# Changing a minibinder against GroES

The target was the eukaryotic protein GroES.

Target sequence: MAKRLIPSLNRVLIEKIVPPSKTNSGILLPEKTTKLNTGKVVAVGPGAHSRDGKLIPVSVKEGETVLLPEYGGTEVKLGDKEYHLFRDEDILGTLHD

Starting binder sequence: SPYLRLAARGASLEIQERMTQRLADLGYVLVFLVDDDEIADAMVVAPADESEAAKQEFANRFAKGSRAARELVAWLRREFPDVEIEPKPDDDDQ

Here is the predicted structure of the unmutated complex.
Amino acid sequence: MAKRLIPSLNRVLIEKIVPPSKTNSGILLPEKTTKLNTGKVVAVGPGAHSRDGKLIPVSVKEGETVLLPEYGGTEVKLGDKEYHLFRDEDILGTLHD
Amino acid sequence: SPYLRLAARGASLEIQERMTQRLADLGYVLVFLVDDDEIADAMVVAPADESEAAKQEFANRFAKGSRAARELVAWLRREFPDVEIEPKPDDDDQ
Repeated sequence: MAKRLIPSLNRVLIEKIVPPSKTNSGILLPEKTTKLNTGKVVAVGPGAHSRDGKLIPVSVKEGETVLLPEYGGTEVKLGDKEYHLFRDEDILGTLHD
Repeated sequence: SPYLRLAARGASLEIQERMTQRLADLGYVLVFLVDDDEIADAMVVAPADESEAAKQEFANRFAKGSRAARELVAWLRREFPDVEIEPKPDDDDQ
């Protein structure tokens, strides 16, 4: 019924979060939104095998918000949406409340 | 563009796994778009090396209409004949 994206190996598909140009109060702020590098995990690959042959799964899960490096990843367009493909090891961490 | 977008209709999970391994051996990673039965409809091919140099090299080699892109599609069709492999049309998908 719903279509799904499945990255291969240790890749994680991310939809970057673009901060709003306004505060919750509605005041328009100067544009400085491009330095915040967070995203929502849309899909995860099964992981990659170590030199010992052991499967090392990705460290993040669908739906989590993650912190991303300023550079890196590969921008890909699928179904008119823009995603970013990252290696699991390049994701800086998860963000929790 | 540092990725190639293809139709890949009919690839079962077993075929997706074989494609993944074969393309990984060539230095590529995949993203599949699948339906509820986990049958693929489309895929993205991207360089496994995410350095800016490797992405640029991929983009140059697989530029729109390139021989490399056509050769990859032909190879995929030969190796996976039960899957309908087609390049995504330029601007016609937009």

All structures and binding effects described here came from computation rather than laboratory measurement.

## 1. V34D and K55H

Binder Val34 made a backbone hydrogen bond with target Arg4 and packed against Arg4 and Ile6. Binder Lys55 bonded to the target's Gly73 backbone and rested on Thr74. V34D with K55H brought a large predicted loss, so the starting design remained the current lead. The mutant could not be placed reliably on the target. Aspartate, charged and poorly suited to strands, may have disrupted the pairing, although either change could have been responsible.

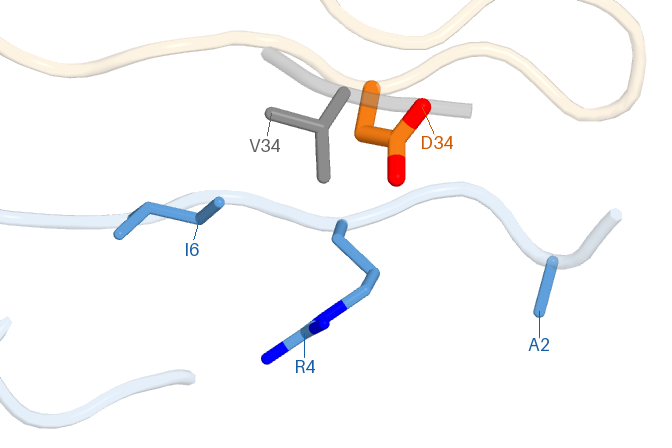
V34D is shown with the old side chain gray, the new one orange, and target Ala2, Arg4 and Ile6 blue. Each close-up shows one of several predicted models, with close polar atoms joined by dashes; the text follows the consensus of the predictions, so the two can differ.

## 2. A24L and D36M

A24L enlarged a residue in the binder's first helix that grazed target Leu9, while D36M replaced a loop aspartate lying against target Met1. The mutant was inferior by the score. Leu24 now packed against target Leu9, Met36 against Ala2, and binder Arg5 bonded to the target's Lys77 backbone. These added contacts did not explain the loss.

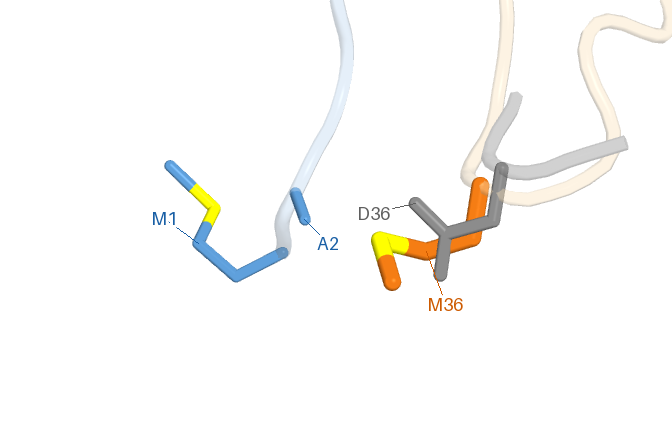
D36M is shown beside target Met1 and Ala2.

## 3. A24L and F32H

A24L, at the edge of target Leu9, was next paired with F32H in the binder's second strand, where Phe32 shared a backbone hydrogen bond with target Ile6. A predicted loss followed. His32 kept that bond, while Leu24 gained packing against target Leu9 and binder Thr20 lost it. The larger leucine may have displaced a useful neighbor.

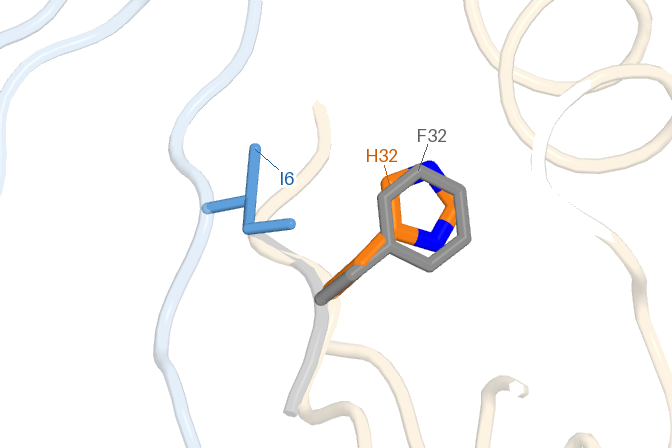
F32H is shown beside target Ile6.

## 4. V29Y and D36F

V29Y and D36F put aromatic rings where binder Val29 had touched target Arg11 and binder Asp36 had touched target Met1. By the score, this mutant was far inferior. No dependable binding arrangement emerged. Tyrosine might have crowded the strand's interface, but its effect could not be separated from phenylalanine's.

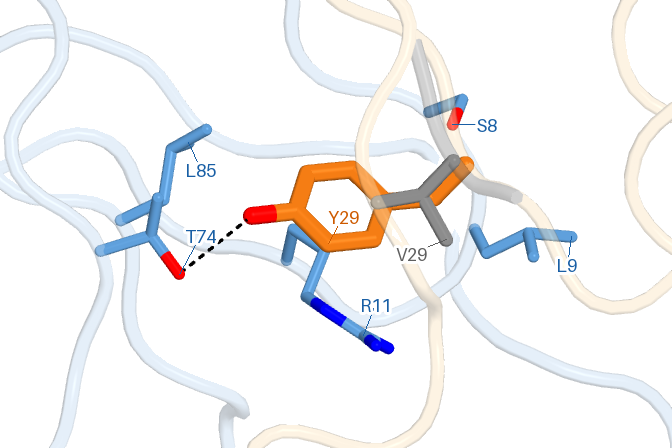
V29Y is shown among target Ser8, Leu9, Arg11, Thr74 and Leu85.

## 5. L33V

L33V shortened a second-strand side chain that lay against target Lys3 and Leu5. This single change gave a predicted gain, and the mutant became the current lead. Val33 kept both partners, although binder Val31 lost contact with target Leu5. Valine branches close to the backbone and favors strands, so it plausibly supported the conformation needed for pairing with the target.

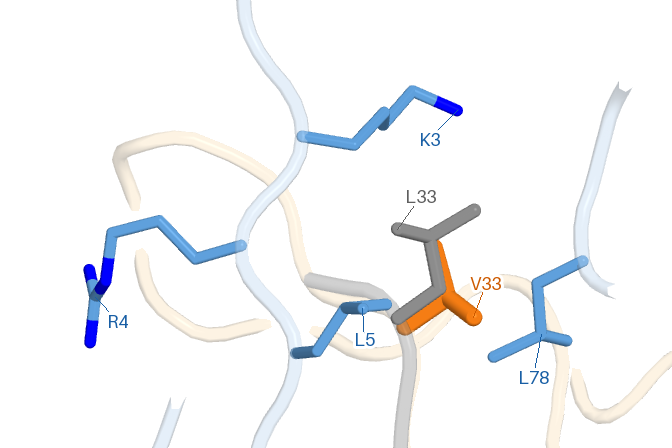
L33V is shown with target Lys3, Arg4, Leu5 and Leu78.

## 6. L30A and E52D

L30A trimmed a strand residue whose backbone bonded to target Ser8, and E52D shortened a second-helix residue with no lasting target contact. Together they produced a predicted loss. Ala30 retained the bonds and Asp52 stayed clear of the target, so the contacts offered no explanation. The binder's own fold may have suffered, since alanine is a weak strand former and aspartate a weak helix former.

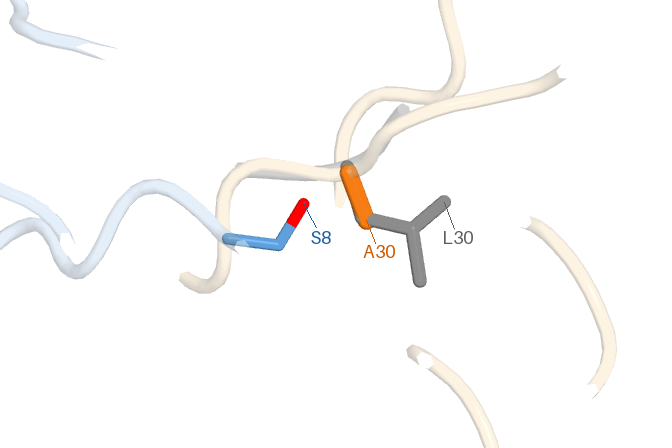
L30A is shown beside target Ser8.

## 7. V33Q and K55T

V33Q replaced the valine touching target Lys3 and Leu5, and K55T the lysine reaching target Gly73 and Thr74. The pair scored as inferior to the current lead. Gln33 kept both partners and binder Val31 picked up target Leu78, but Thr55 made no persistent contact. Threonine was probably too short to stand in for lysine, and glutamine may have suited the strand less well.

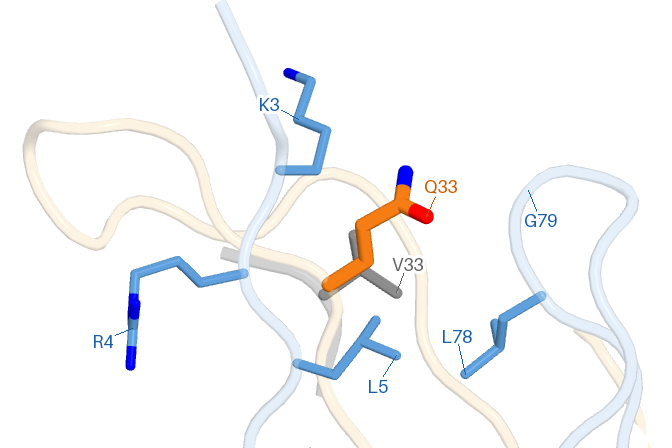
V33Q is shown with target Lys3, Arg4, Leu5, Leu78 and Gly79.

## 8. D41E and K55T

D41E lengthened a third-strand residue salt-bridged to target Lys3, while K55T again replaced the partner of target Gly73 and Thr74. The result was a predicted loss. Glu41 preserved its bridge, but Thr55 disengaged and, amid some repacking, binder Glu38 lost its bridge to target Arg4. Two losses sharing K55T suggested that the lysine mattered, without isolating it.

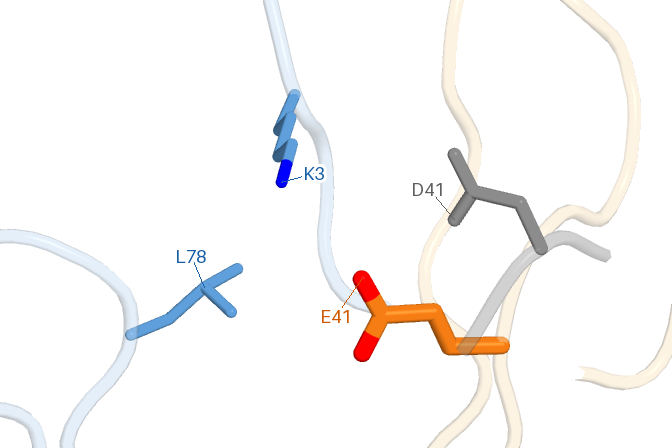
D41E is shown beside target Lys3 and Leu78.

## 9. P2A and A46V

Binder Pro2, in the opening loop, rested on target Thr74, which Ala46 in the binder's third strand only brushed. The P2A and A46V mutant was superior by the score, and both changes joined L33V in the current lead. Ala2 hardly reached Thr74, whereas Val46 packed against target Thr74 and Leu85. Binder Glu50 also gained a salt bridge to target Arg87. Valine may have filled spare nonpolar space, though neither change was tested alone.

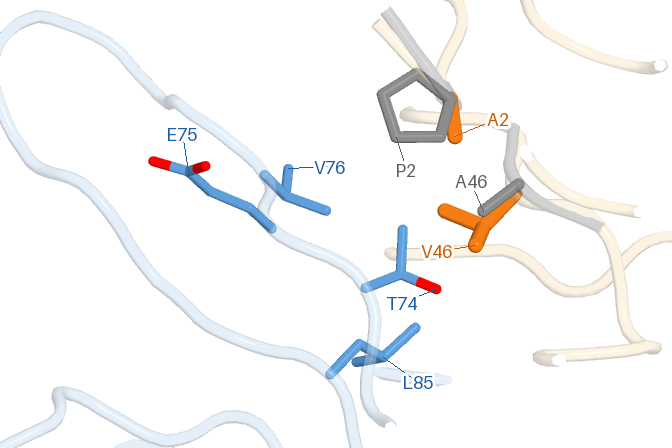
A46V and P2A are shown with target Thr74, Glu75, Val76 and Leu85.

## 10. V29S and V33M

V29S and V33M removed two strand valines, the first touching target Arg11 and the second target Lys3 and Leu5. The predicted loss was large. Ser29 exchanged its packing for a hydrogen bond to target Ser8, while Met33 kept both partners. Elsewhere, binder Tyr3 parted from target Glu75, and binder Val44 from target Leu78. Losing two strand-favoring residues probably loosened the interface.

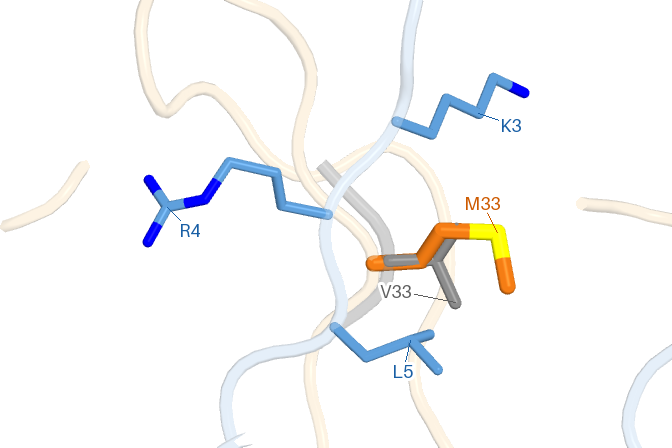
V33M is shown with target Lys3, Arg4 and Leu5.

## 11. Y3I and V46N

Binder Tyr3 lay across target Glu75 and Val76 and bonded to the Lys77 backbone, while binder Val46 covered target Thr74 and Leu85. With Y3I and V46N, the design was far inferior by the score. Ile3 held no stable contact, Asn46 only skimmed Thr74, and the binder shifted, losing salt bridges to target Lys3 and Arg4. Isoleucine lacks tyrosine's reach and hydroxyl, and polar asparagine was probably a poor match for Leu85.

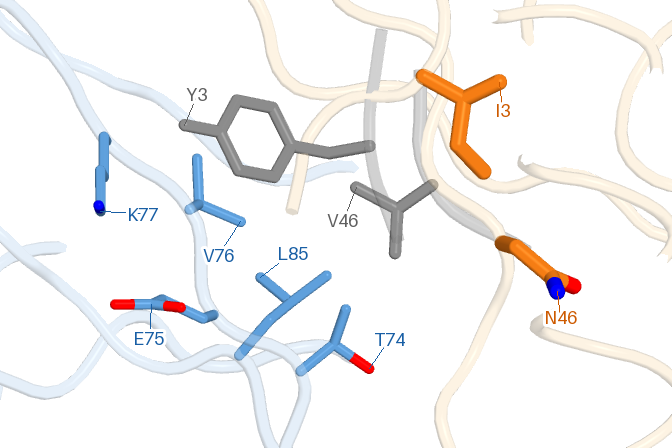
Y3I and V46N are shown with target Thr74, Glu75, Val76, Lys77 and Leu85.

## 12. T20L and D92Y

T20L enlarged a helix residue touching target Ser8 and Leu9, and D92Y altered a tail residue with no regular partner. They caused a large predicted loss. Leu20 kept both contacts and Tyr92 grazed target Gly79, but the salt bridges to target Lys3 and Arg4 disappeared. Either bulky replacement might have disturbed the fit.

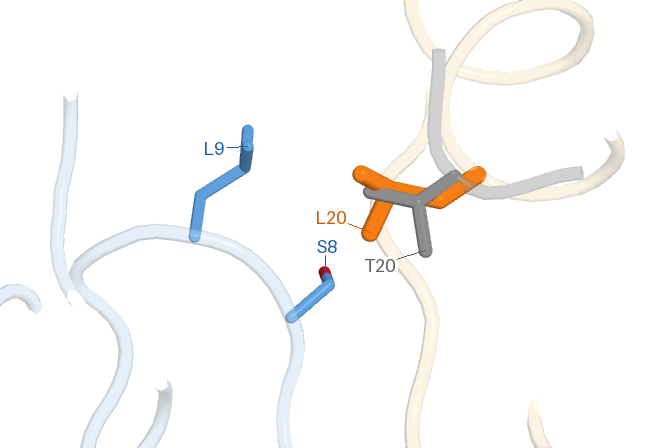
T20L is shown beside target Ser8 and Leu9.

## 13. L30R and V34M

L30R and V34M altered the pairing strand, where Leu30 bonded to target Ser8, and Val34 bonded to target Arg4 and packed against Arg4 and Ile6. The mutant proved far inferior by the score. Those contacts survived, but binder Tyr3 lost target Glu75 and Lys77, and binder Thr20 lost target Ser8. Long, flexible side chains may have unsettled the surrounding structure.

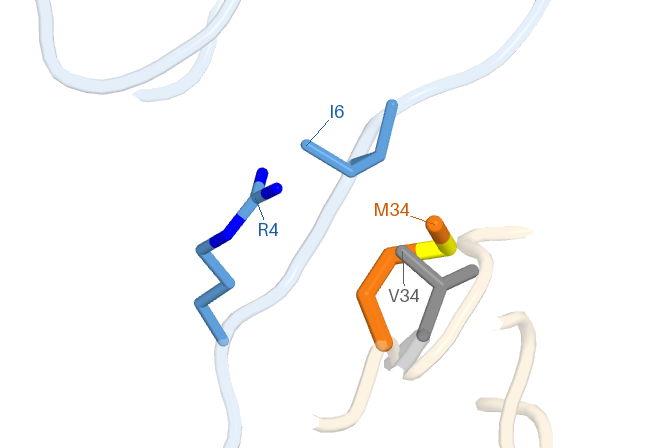
V34M is shown beside target Arg4 and Ile6.

## 14. F32D and K55G

F32D placed a charge on the strand residue paired with target Ile6, and K55G removed the side chain contacting target Gly73 and Thr74. A large predicted loss resulted. The modelled complex was too uncertain to reveal contacts. Aspartate in a strand and glycine in a helix could each have destabilized the binder.

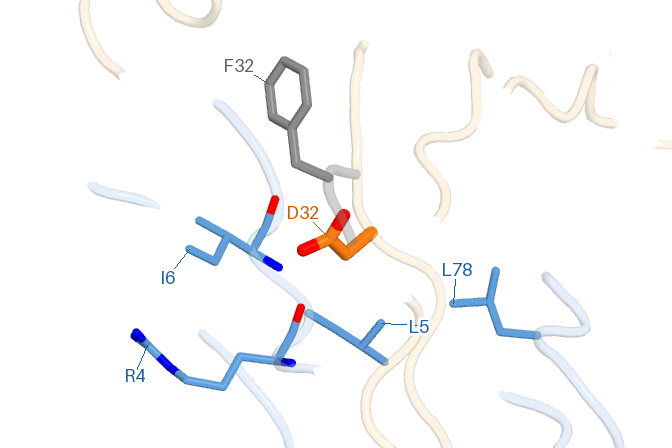
F32D, laid onto the earlier design's pose, is shown with target Arg4, Leu5, Ile6 and Leu78.

## 15. V31I and D41E

V31I and D41E each added one carbon, to a valine touching target Pro7 and Leu85 and an aspartate bridged to target Lys3. This yielded a predicted gain, and both changes entered the current lead. Ile31 additionally reached target Val76, and Glu41 packed against Lys3 while keeping the bridge, although binder Val44 lost target Val76 and Leu78. Extra reach with unchanged chemistry probably helped, but the credit could not be divided.

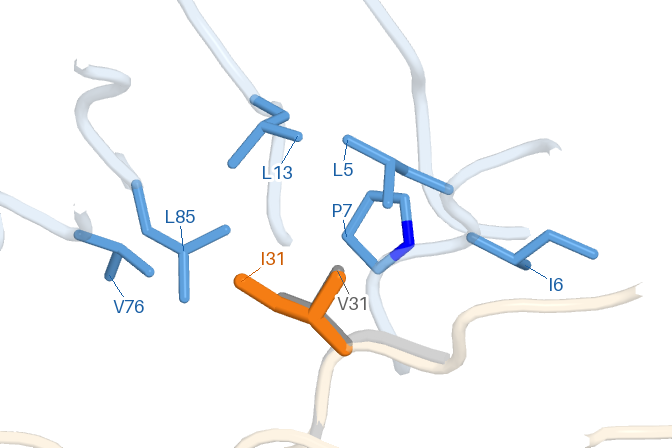
V31I is shown among target Leu5, Ile6, Pro7, Leu13, Val76 and Leu85.

## 16. D36A and D92N

D36A and D92N neutralized two loop aspartates, the first now only brushing target Met1 and Ala2, the second target Lys77. The score was essentially unchanged, and the current lead stayed. Neither replacement held a target contact, though binder Ile31 gained target Leu13. These peripheral charges apparently contributed little.

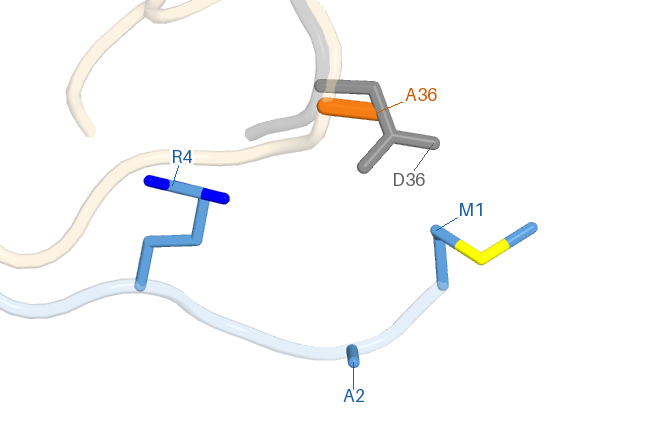
D36A is shown with target Met1, Ala2 and Arg4.

## 17. F32H

F32H alone replaced the phenylalanine whose backbone paired with target Ile6. The mutant scored about level with the current lead and was not kept. His32 preserved the bond, which involves no side-chain atoms. This pointed toward A24L as the liability in the third mutant, although the surrounding sequence had since changed.

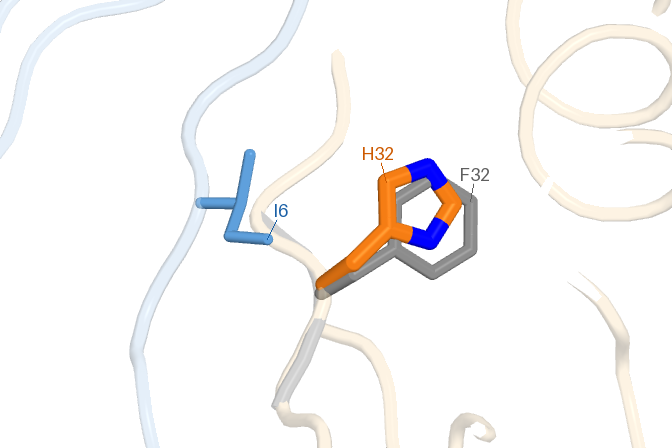
F32H is shown next to target Ile6.

## 18. L30P and V33L

L30P replaced the leucine bonded to target Ser8, and V33L restored the original residue beside target Lys3 and Leu5. The combination suffered a large predicted loss. Pro30 still bonded to Ser8 and Leu33 added target Arg4, but binder Ile31 lost target Val76 and binder Val46 lost target Leu85. Proline may have distorted the strand, compounding the reversal of an earlier gain.

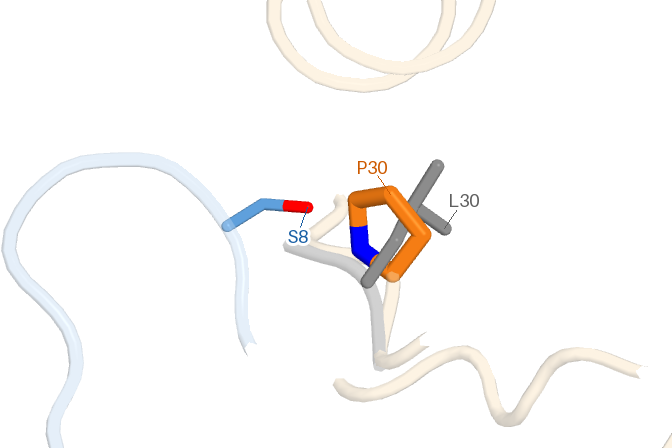
L30P is shown beside target Ser8.

## The resulting design and the target's preferences

The best design was mutant 15, which carried P2A, V31I, L33V, D41E and A46V and was far superior to the start by the score.

Final binder sequence: SAYLRLAARGASLEIQERMTQRLADLGYVLIFVVDDDEIAEAMVVVPADESEAAKQEFANRFAKGSRAARELVAWLRREFPDVEIEPKPDDDDQ

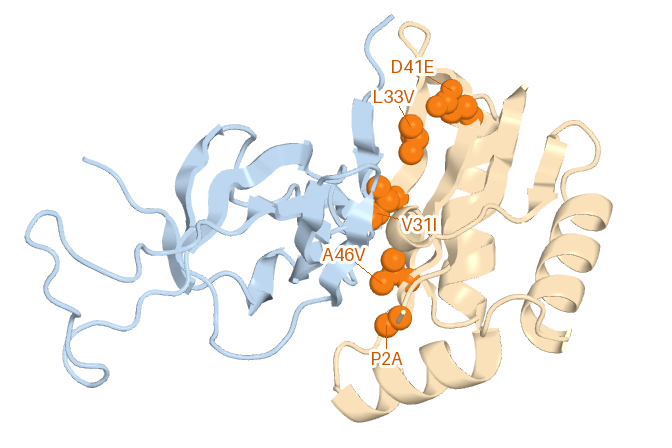
The final complex is shown with the target pale blue, the binder pale orange and side chains differing from the start as orange spheres.

The predictions favored a binder strand whose backbone at positions 30, 32 and 34 paired with target Ser8, Ile6 and Arg4. Branched nonpolar side chains suited this strand: valine at 29, 33 and 34, leucine at 30, and isoleucine at 31 against target Pro7, Val76 and Leu85. Binder position 32 accepted phenylalanine or histidine.

Around that strand, the favored binder placed Val46 against target Thr74 and Leu85, glutamates at 38 and 41 opposite target Arg4 and Lys3, and a compact Thr20 beside target Ser8 and Leu9. Binder Tyr3 and Lys55 supplied the reach to bond with the target backbone at Lys77 and Gly73.

The predictions disfavored mutants that put aspartate or proline in the pairing strand, replaced its valines, enlarged binder positions 20 or 24, or shortened Tyr3 or Lys55. Most of that evidence came from paired changes, so it applied more firmly to the combinations than to any single residue.